Interviewer: This site on the NAD(P)H nitroreductase ydjA, from Flavobacteriales, mixes oily side chains with acidic helix residues, basic neighbours and a strand's backbone. How can a nanobody satisfy them together?

The target is: MSKATILKEIIEERRSIFPKDYTDKEIPQEVLEEILHAATLAPNHKRTKPWRFKIFKGEEKAKLAAEMQAIYKATQPEQLFLEKKYNDIGFKINKADVVVSIIVNFSGMVPEWEEIAATSMAVQNMYLTCTANNIGCYWSSPKIVDHLKDSLTIEENQKCLGLFYLGSLS

The starting nanobody is: QVQLVETGGGLVQPGGSLRLSCTASGFTVEHFDMTWYRQAPGKQRELVAVIYAFGPFKNYTDSVRGRFTISRDNTKNMVYLQMNSLKPEDTAVYYCNVQAYNSWGQGTQVTVSS

Backbone model:
């Protein structure tokens, strides 16, 4: 099968697949590193390499879930609080085998929109590599991520663009 | 847990040599670009050298080209910076970094003084 045919199939198959559809099988470390390395191959103006990732697994993932649930509870007016949404935040994170924070680093060398674009192209490479490896994934950017203080250390010149959820499909 | 630990800094006379080591854990150094940075007191952190994932390709900032050599030992999961012909202006804290993981070591002090 030609590279062009294989690439076309992967692009056509790429979907956001939500954590409820992930299995409990662990993603091998080598596959996770393949996915992240693919992200680092995205085009980026003046080679600023604006993407930054933090990996959440096991205990680190559980702490992330707890922090996000606490932020939701603390920031929602009582009358707008939805217990289903609160539980769903915890469910998605805990169900995913791996959660990756997507962070953009603003270098000052190019306009910020270019570095957001490059980081988004890096995430698209992650989607395609996940698809090729039968790994379910999706990118979520809830407002809650802007308040993560315990799970993320965000520098002044950085911004979290959301969380990338990963889980094996078979 | 991604961790980087630098060792090998110290006091050396001008013209001397030091070899810095970076021990990585939680990821495979071969799979990601690995970078040395340095920061002198009161200055911004500056790039020193990079070794690219999977290949033999390397790059250096102009002020160290020809004097410093970055290298990688994939079997030990380590990165090195060989620093030769050291000058007082090389005095700084040196940091190992993997940008993809937004991860830095704590740094090792290099002081070049008579």
């Amino acid at each position: 099968m030609s590279k062009a045919t294989i690439l076309k199939e992967i692009i056509e198959e790429r979907r956001s697949i939500f954590p409820k559809d992930y299995t409990d099988k662990e993603i091998p470390q080598e596959v996770l590193e393949e996915i992240l390395h693919a992200a680092t191959l995205a085009p980026n103006h003046k080679r600023t390499k604006p993407w930054r990732f933090k990996i959440f697994k096991g205990e680190e993932k559980a702490k992330l879930a707890a922090e996000m649930q606490a932020i939701y509870k603390a920031t929602q007016p009582e009358q707008l609080f939805l217990e289903k949404k609160y539980n769903d935040i915890g469910f998605k994170i805990n169900k995913a085998d791996v959660v990756v924070s997507i962070i953009v680093n603003f270098s000052g060398m190019v306009p910020e929109w270019e570095e957001i674009a490059a980081t988004s192209m890096a995430v698209q490479n992650m989607y395609l590599t996940c698809t090729a490896n039968n790994i379910g994934c999706y990118w979520s950017s809830p407002k809650i991520v802007d308040h993560l203080k315990d799970s993320l250390t965000i520098e002044e010149n950085q911004k979290c663009l959301g969380l990338f959820y990963l889980g094996s499909l078979s | 847990q991604v961790q980087l630990v630098e060792t090998g800094g110290g006091l050396v006379q001008p013209g001397g040599s030091l070899r810095l080591s970076c021990t990585a854990s939680g990821f495979t150094v071969e799979h990601f670009d690995m970078t040395w940075y340095r920061q002198a007191p009161g200055k911004q952190r500056e790039l020193v050298a990079v070794i690219y994932a999977f290949g033999p390709f390397k790059n250096y900032t102009d002020s160290v080209r020809g004097r410093f050599t970055i290298s990688r030992d994939n079997t030990k999961n380590m990165v090195y910076l060989q620093m030769n012909s050291l000058k007082p202006e090389d005095t700084a804290v040196y940091y190992c970094n993997v940008q993809a993981y937004n991860s830095w070591g704590q740094g090792t002090q290099v002081t070049v003084s008579s």

Designer: It has to cover the oily parts while giving buried polar groups partners. Every structure and outcome here is computed, and however believable, none is measured. Numbering runs sequentially along each chain, without an antibody scheme.

Interviewer: Each step modifies the working design, the best so far. What does T28Q in CDR1 do?

Designer: Predicted affinity falls sharply. Binder T28 hydrogen-bonds to target E33 through backbone and side chain, while the glutamine variant has no reliable pose. Perhaps the longer side chain overshoots.

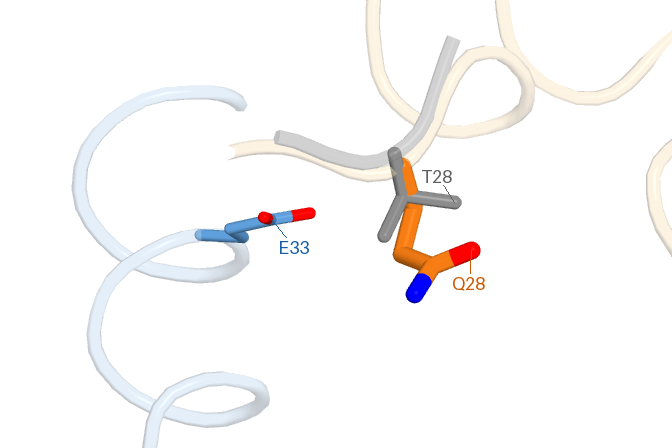
T28Q beside target E33, with the old side chain gray, the new one orange and target residues blue. Only one of the repeated predictions is pictured each time, with dashes for its possible hydrogen bonds; the description keeps to bonds found in a majority of the models.

Interviewer: What about H31R and F32H in CDR1, with Y101R in CDR3?

Designer: They are predicted to be severely damaging. Binder H31 hydrogen-bonds to target E33, F32 rests against target E33 and L36, and Y101 covers target L36 and I55. The variant cannot be placed confidently, possibly because polar groups now face oily surface.

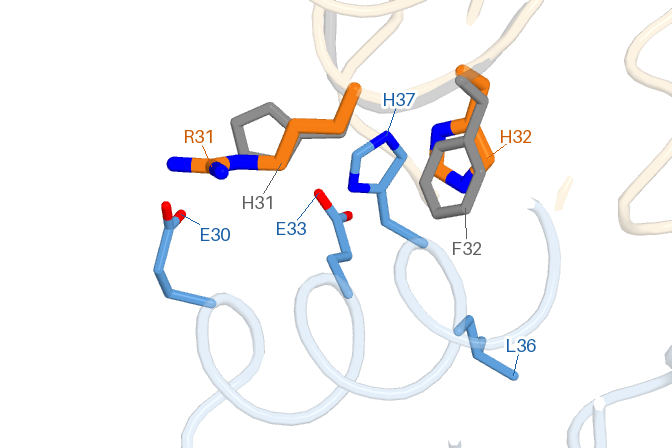
H31R and F32H overlaid on the earlier pose, with target E30, E33, L36 and H37.

Interviewer: And T28V and D33H, with F54S in CDR2?

Designer: That combination comes out far behind in the prediction, with no settled pose. It removes binder T28's hydroxyl, the D33 charge that pairs with target K49, and the F54 ring against target H37. Any of these could matter.

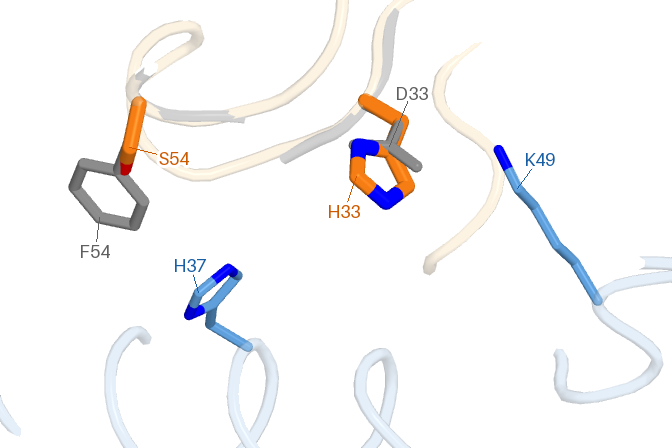
D33H and F54S overlaid on the earlier pose, with target H37 and K49.

Interviewer: How does T28Y fare?

Designer: It is predicted to diminish binding greatly, and no dependable complex emerges. Tyrosine keeps a hydroxyl, but probably holds it too far out to replace threonine's bond to target E33.

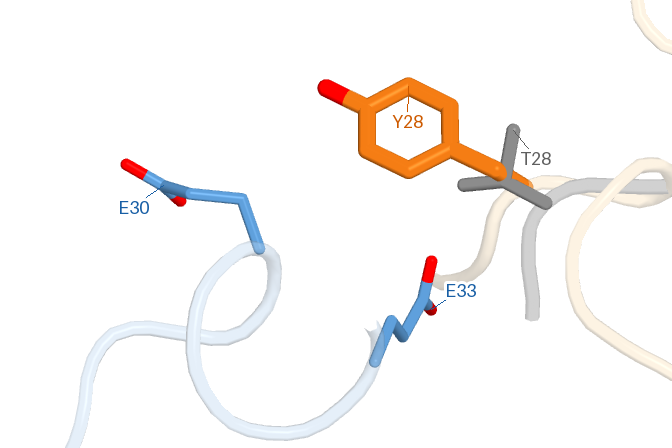
T28Y with target E30 and E33.

Interviewer: Take F27Q in CDR1 with N102S in CDR3.

Designer: The pair is predicted to be strongly deleterious. Binder F27 only grazes target E33, while N102 lies against target R52 and hydrogen-bonds to Q158. Serine may fall short, or the ring may support CDR1, but the uncertain pose cannot tell us.

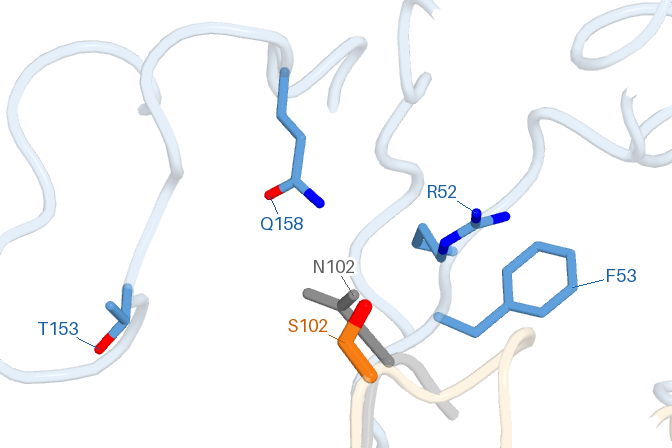
N102S with target R52, F53, T153 and Q158.

Interviewer: What happens with A100R in CDR3?

Designer: Predicted affinity falls steeply. Binder A100 makes a backbone-to-backbone hydrogen bond with target F53, on a strand. The variant finds no convincing pose, so arginine may not fit where the chains approach so closely.

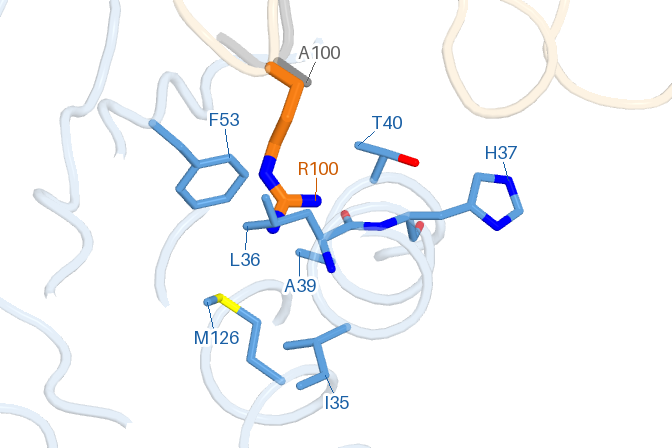
A100R overlaid on the earlier pose, with target residues including L36, T40 and F53.

Interviewer: And the smaller A100S?

Designer: It too lands far behind in the prediction, without a trustworthy pose. Serine could make the same backbone bond, so size alone is an unlikely explanation. Burying a polar group may be costly here.

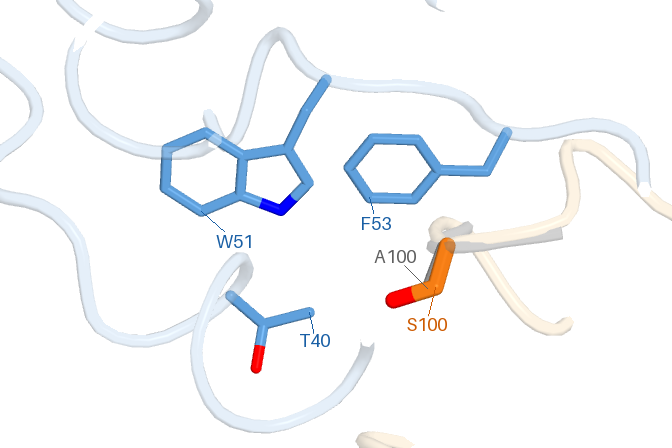
A100S overlaid on the earlier pose, with target T40, W51 and F53.

Interviewer: What about Q99L, next door?

Designer: The prediction is for heavy damage, with the binder's placement unresolved. Binder Q99 leans on target R52, and a slender polar side chain may suit that charged neighbour better than branched, oily leucine.

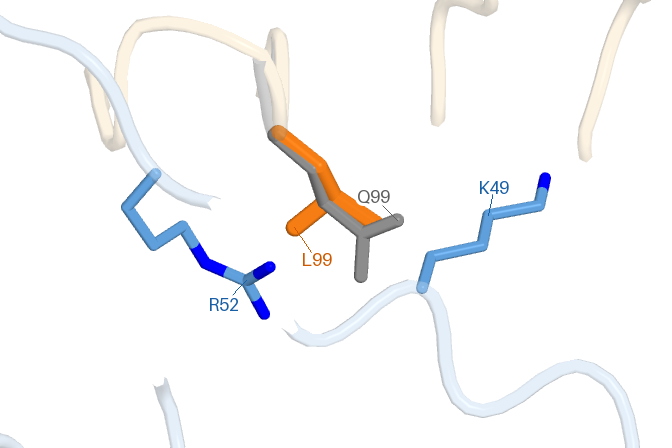
Q99L overlaid on the earlier pose, with target K49 and R52.

Interviewer: Suppose F32V is combined with F54M.

Designer: Predicted binding is greatly diminished, and no firm pose remains. The binder gives up the rings that meet target E33, L36 and H37. Oiliness without the flat shape may be insufficient, though either substitution could be responsible.

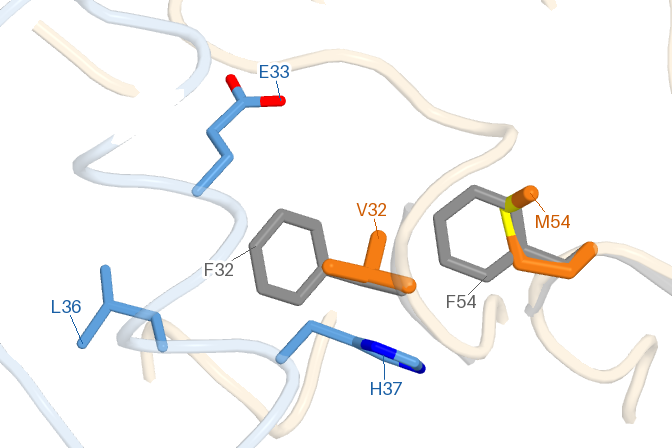
F32V and F54M overlaid on the earlier pose, with target E33, L36 and H37.

Interviewer: And F54Y?

Designer: It is predicted to be neutral. Tyrosine sits against target H37 as phenylalanine does, and its hydroxyl gains no partner. The starting sequence remains the working design.

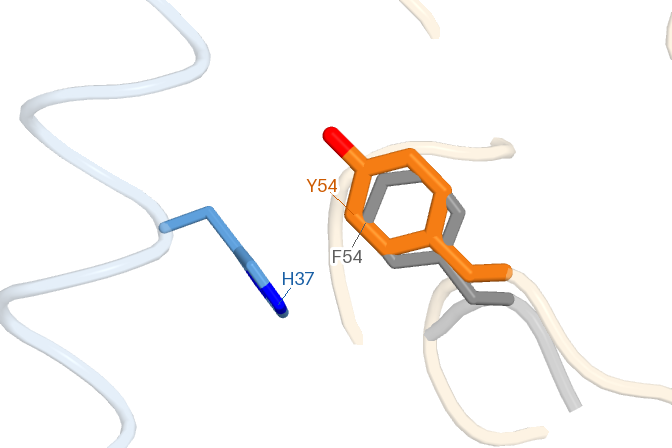
F54Y with target H37.

Interviewer: What of Q99Y, A100T and Y101F together?

Designer: They are predicted to be highly deleterious, leaving no credible pose. This stretch of the binder meets target R52, F53, L36 and I55. Threonine may repeat serine's difficulty at position 100, but nothing isolates it.

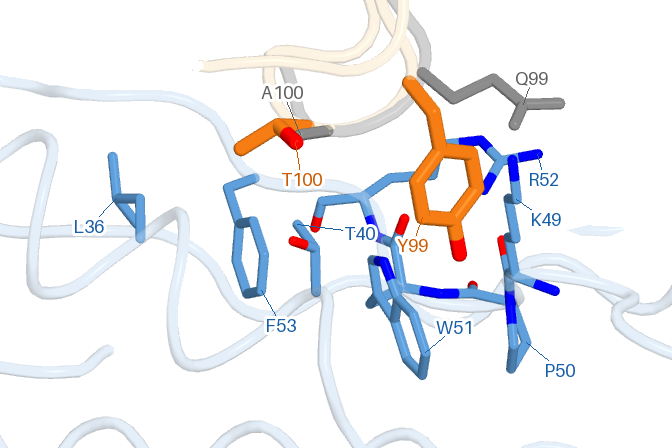
Q99Y and A100T overlaid on the earlier pose, with target residues including T40, R52 and F53.

Interviewer: How about H31R alone?

Designer: Predicted affinity rises, and this becomes the working design. Where histidine hydrogen-bonds to target E33, arginine lies along it and bonds to target E30's backbone, while its own backbone bonds to target H37. Binder Q99 also gains a backbone bond to target R52. A long, positive side chain plausibly suits this acidic helix, which points to F32H or Y101R as the trouble in the earlier combination.

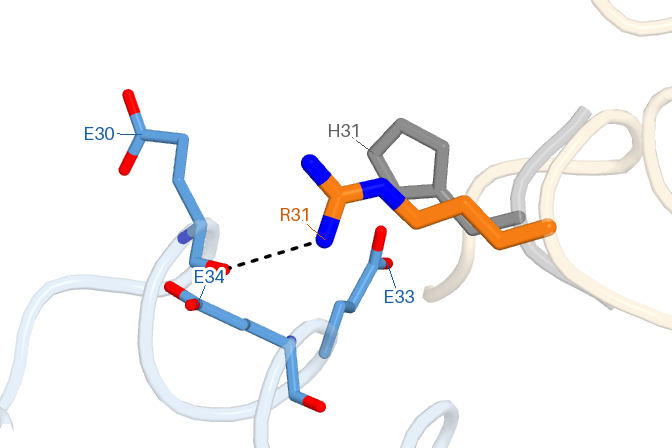
H31R with target E30, E33 and E34.

Interviewer: Now take T28S, Y101L and N102F.

Designer: Together they are predicted to boost binding, and all are carried forward. Binder S28 preserves threonine's bonds to target E33, and L101 keeps target L36 but loses I55. F102 trades the bond to target Q158 for broad packing against R52, K54, I103, L152 and I154, while binder Q99's new backbone bond disappears. The ring's coverage may drive the gain, but the substitutions are not separated.

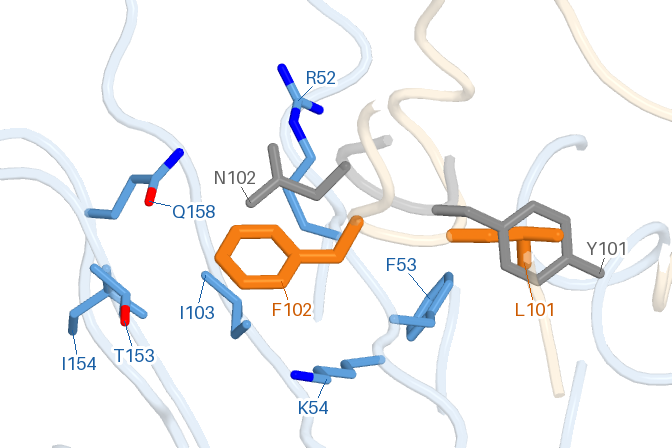
N102F and Y101L with target residues including R52, K54, I103 and I154.

Interviewer: What do F32L, L101I and F102V do?

Designer: They come out far behind in the prediction, with no clear pose. In the working design, binder F32 covers target L36, H37 and T40, L101 touches target L36, and F102 fills its broad patch. The replacements are all oily, so lost size or shape is the likely cost.

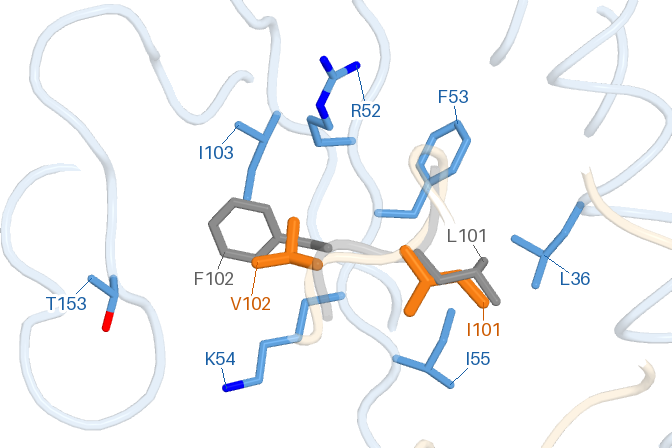
F102V and L101I with target residues including L36, R52, K54 and I103.

Interviewer: And D33N in CDR1?

Designer: It is predicted to be very damaging, and the pose becomes unreliable. Asparagine nearly matches aspartate's shape but lacks its charge, suggesting that the salt bridge to target K49 is an anchor.

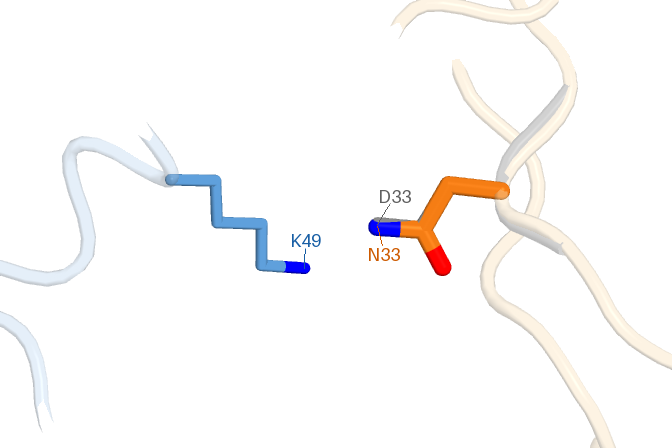
D33N overlaid on the earlier pose, with target K49.

Interviewer: What about F27W with E30G, both in the binder's CDR1?

Designer: The pair is predicted to be beneficial and joins the working design. Phenylalanine only brushes target Q29 and E33, whereas tryptophan settles against target L32, E33 and L36. Binder R31 gains packing on target H37 but loses its bond to target E30's backbone, and binder S28 loses its side-chain bond to target E33. Binder position 30 makes no lasting contact either way. The larger ring probably helps, though removing an acid near an acidic helix could too.

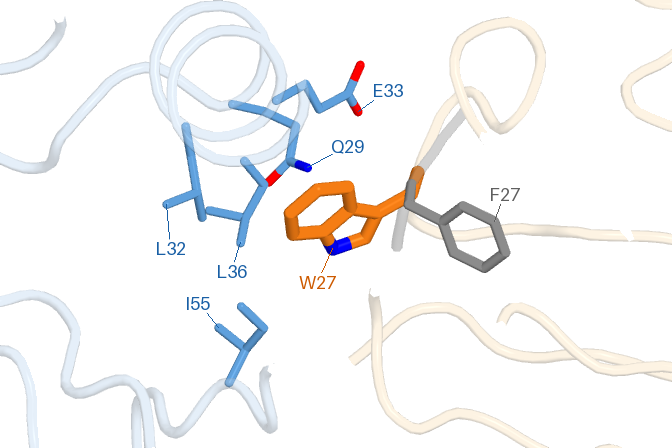
F27W with target Q29, L32, E33, L36 and I55.

Interviewer: And G30R?

Designer: It is predicted to be tolerated, without gain, so glycine stays. Arginine merely skims target E30, apparently too loosely for the opposite charges to matter.

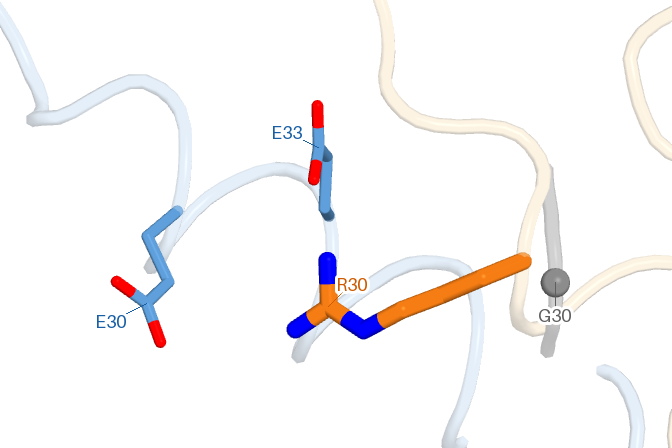
G30R with target E30 and E33.

Interviewer: How does F54E in CDR2 fare?

Designer: It comes out ahead in the prediction and is kept. Phenylalanine rests on target H37 and L41, while glutamate has no persistent contact, and binder R31 loses its backbone bond to target H37. The contacts do not explain this gain.

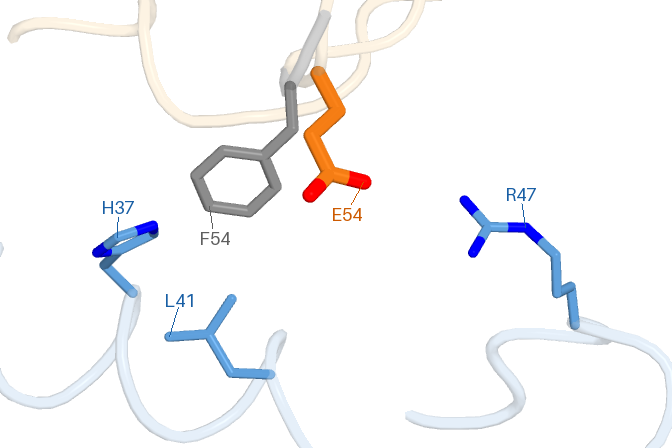
F54E with target H37, L41 and R47.

Interviewer: Which design is best overall?

Designer: The one carrying F27W, T28S, E30G, H31R, F54E, Y101L and N102F. It is far ahead of the start in the prediction, with a confidently modelled interface.

Its sequence is: QVQLVETGGGLVQPGGSLRLSCTASGWSVGRFDMTWYRQAPGKQRELVAVIYAEGPFKNYTDSVRGRFTISRDNTKNMVYLQMNSLKPEDTAVYYCNVQALFSWGQGTQVTVSS

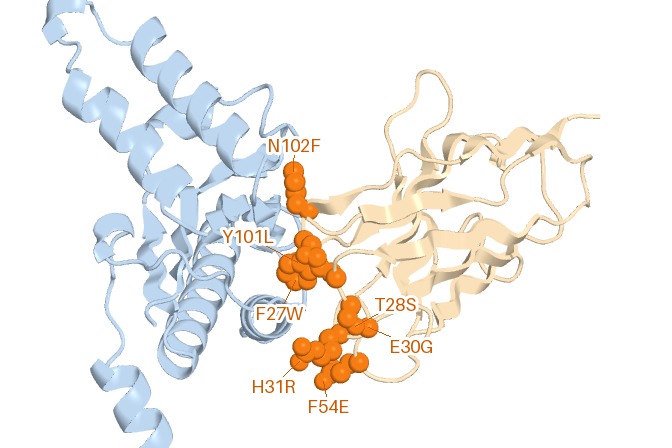
The final complex, target pale blue and binder pale orange, with side chains that differ from the start as orange spheres.

Interviewer: So what does this target want from a binder?

Designer: Along the target's helix, the predictions favor large rings at binder positions 27 and 32, sharing target L36. They favor a small hydroxyl residue at 28, whose backbone bonds to target E33, and arginine at 31, which in the final model forms a salt bridge with target E34 and bonds to H37. Binder position 33 appears to need a negative charge for target K49.

In CDR3, they favor glutamine at 99 against target R52, alanine at 100 for backbone pairing with target F53, leucine at 101 on target L36, and phenylalanine at 102 across the patch around target I103, L152 and I154. Binder positions 30 and 54 need no steady contact.

They argue against long or bulky residues at binder position 28, neutralizing 33, leucine at 99 and polar side chains at 100. Less certainly, since those substitutions come only in groups, they discourage shrinking the rings at 32 and 102.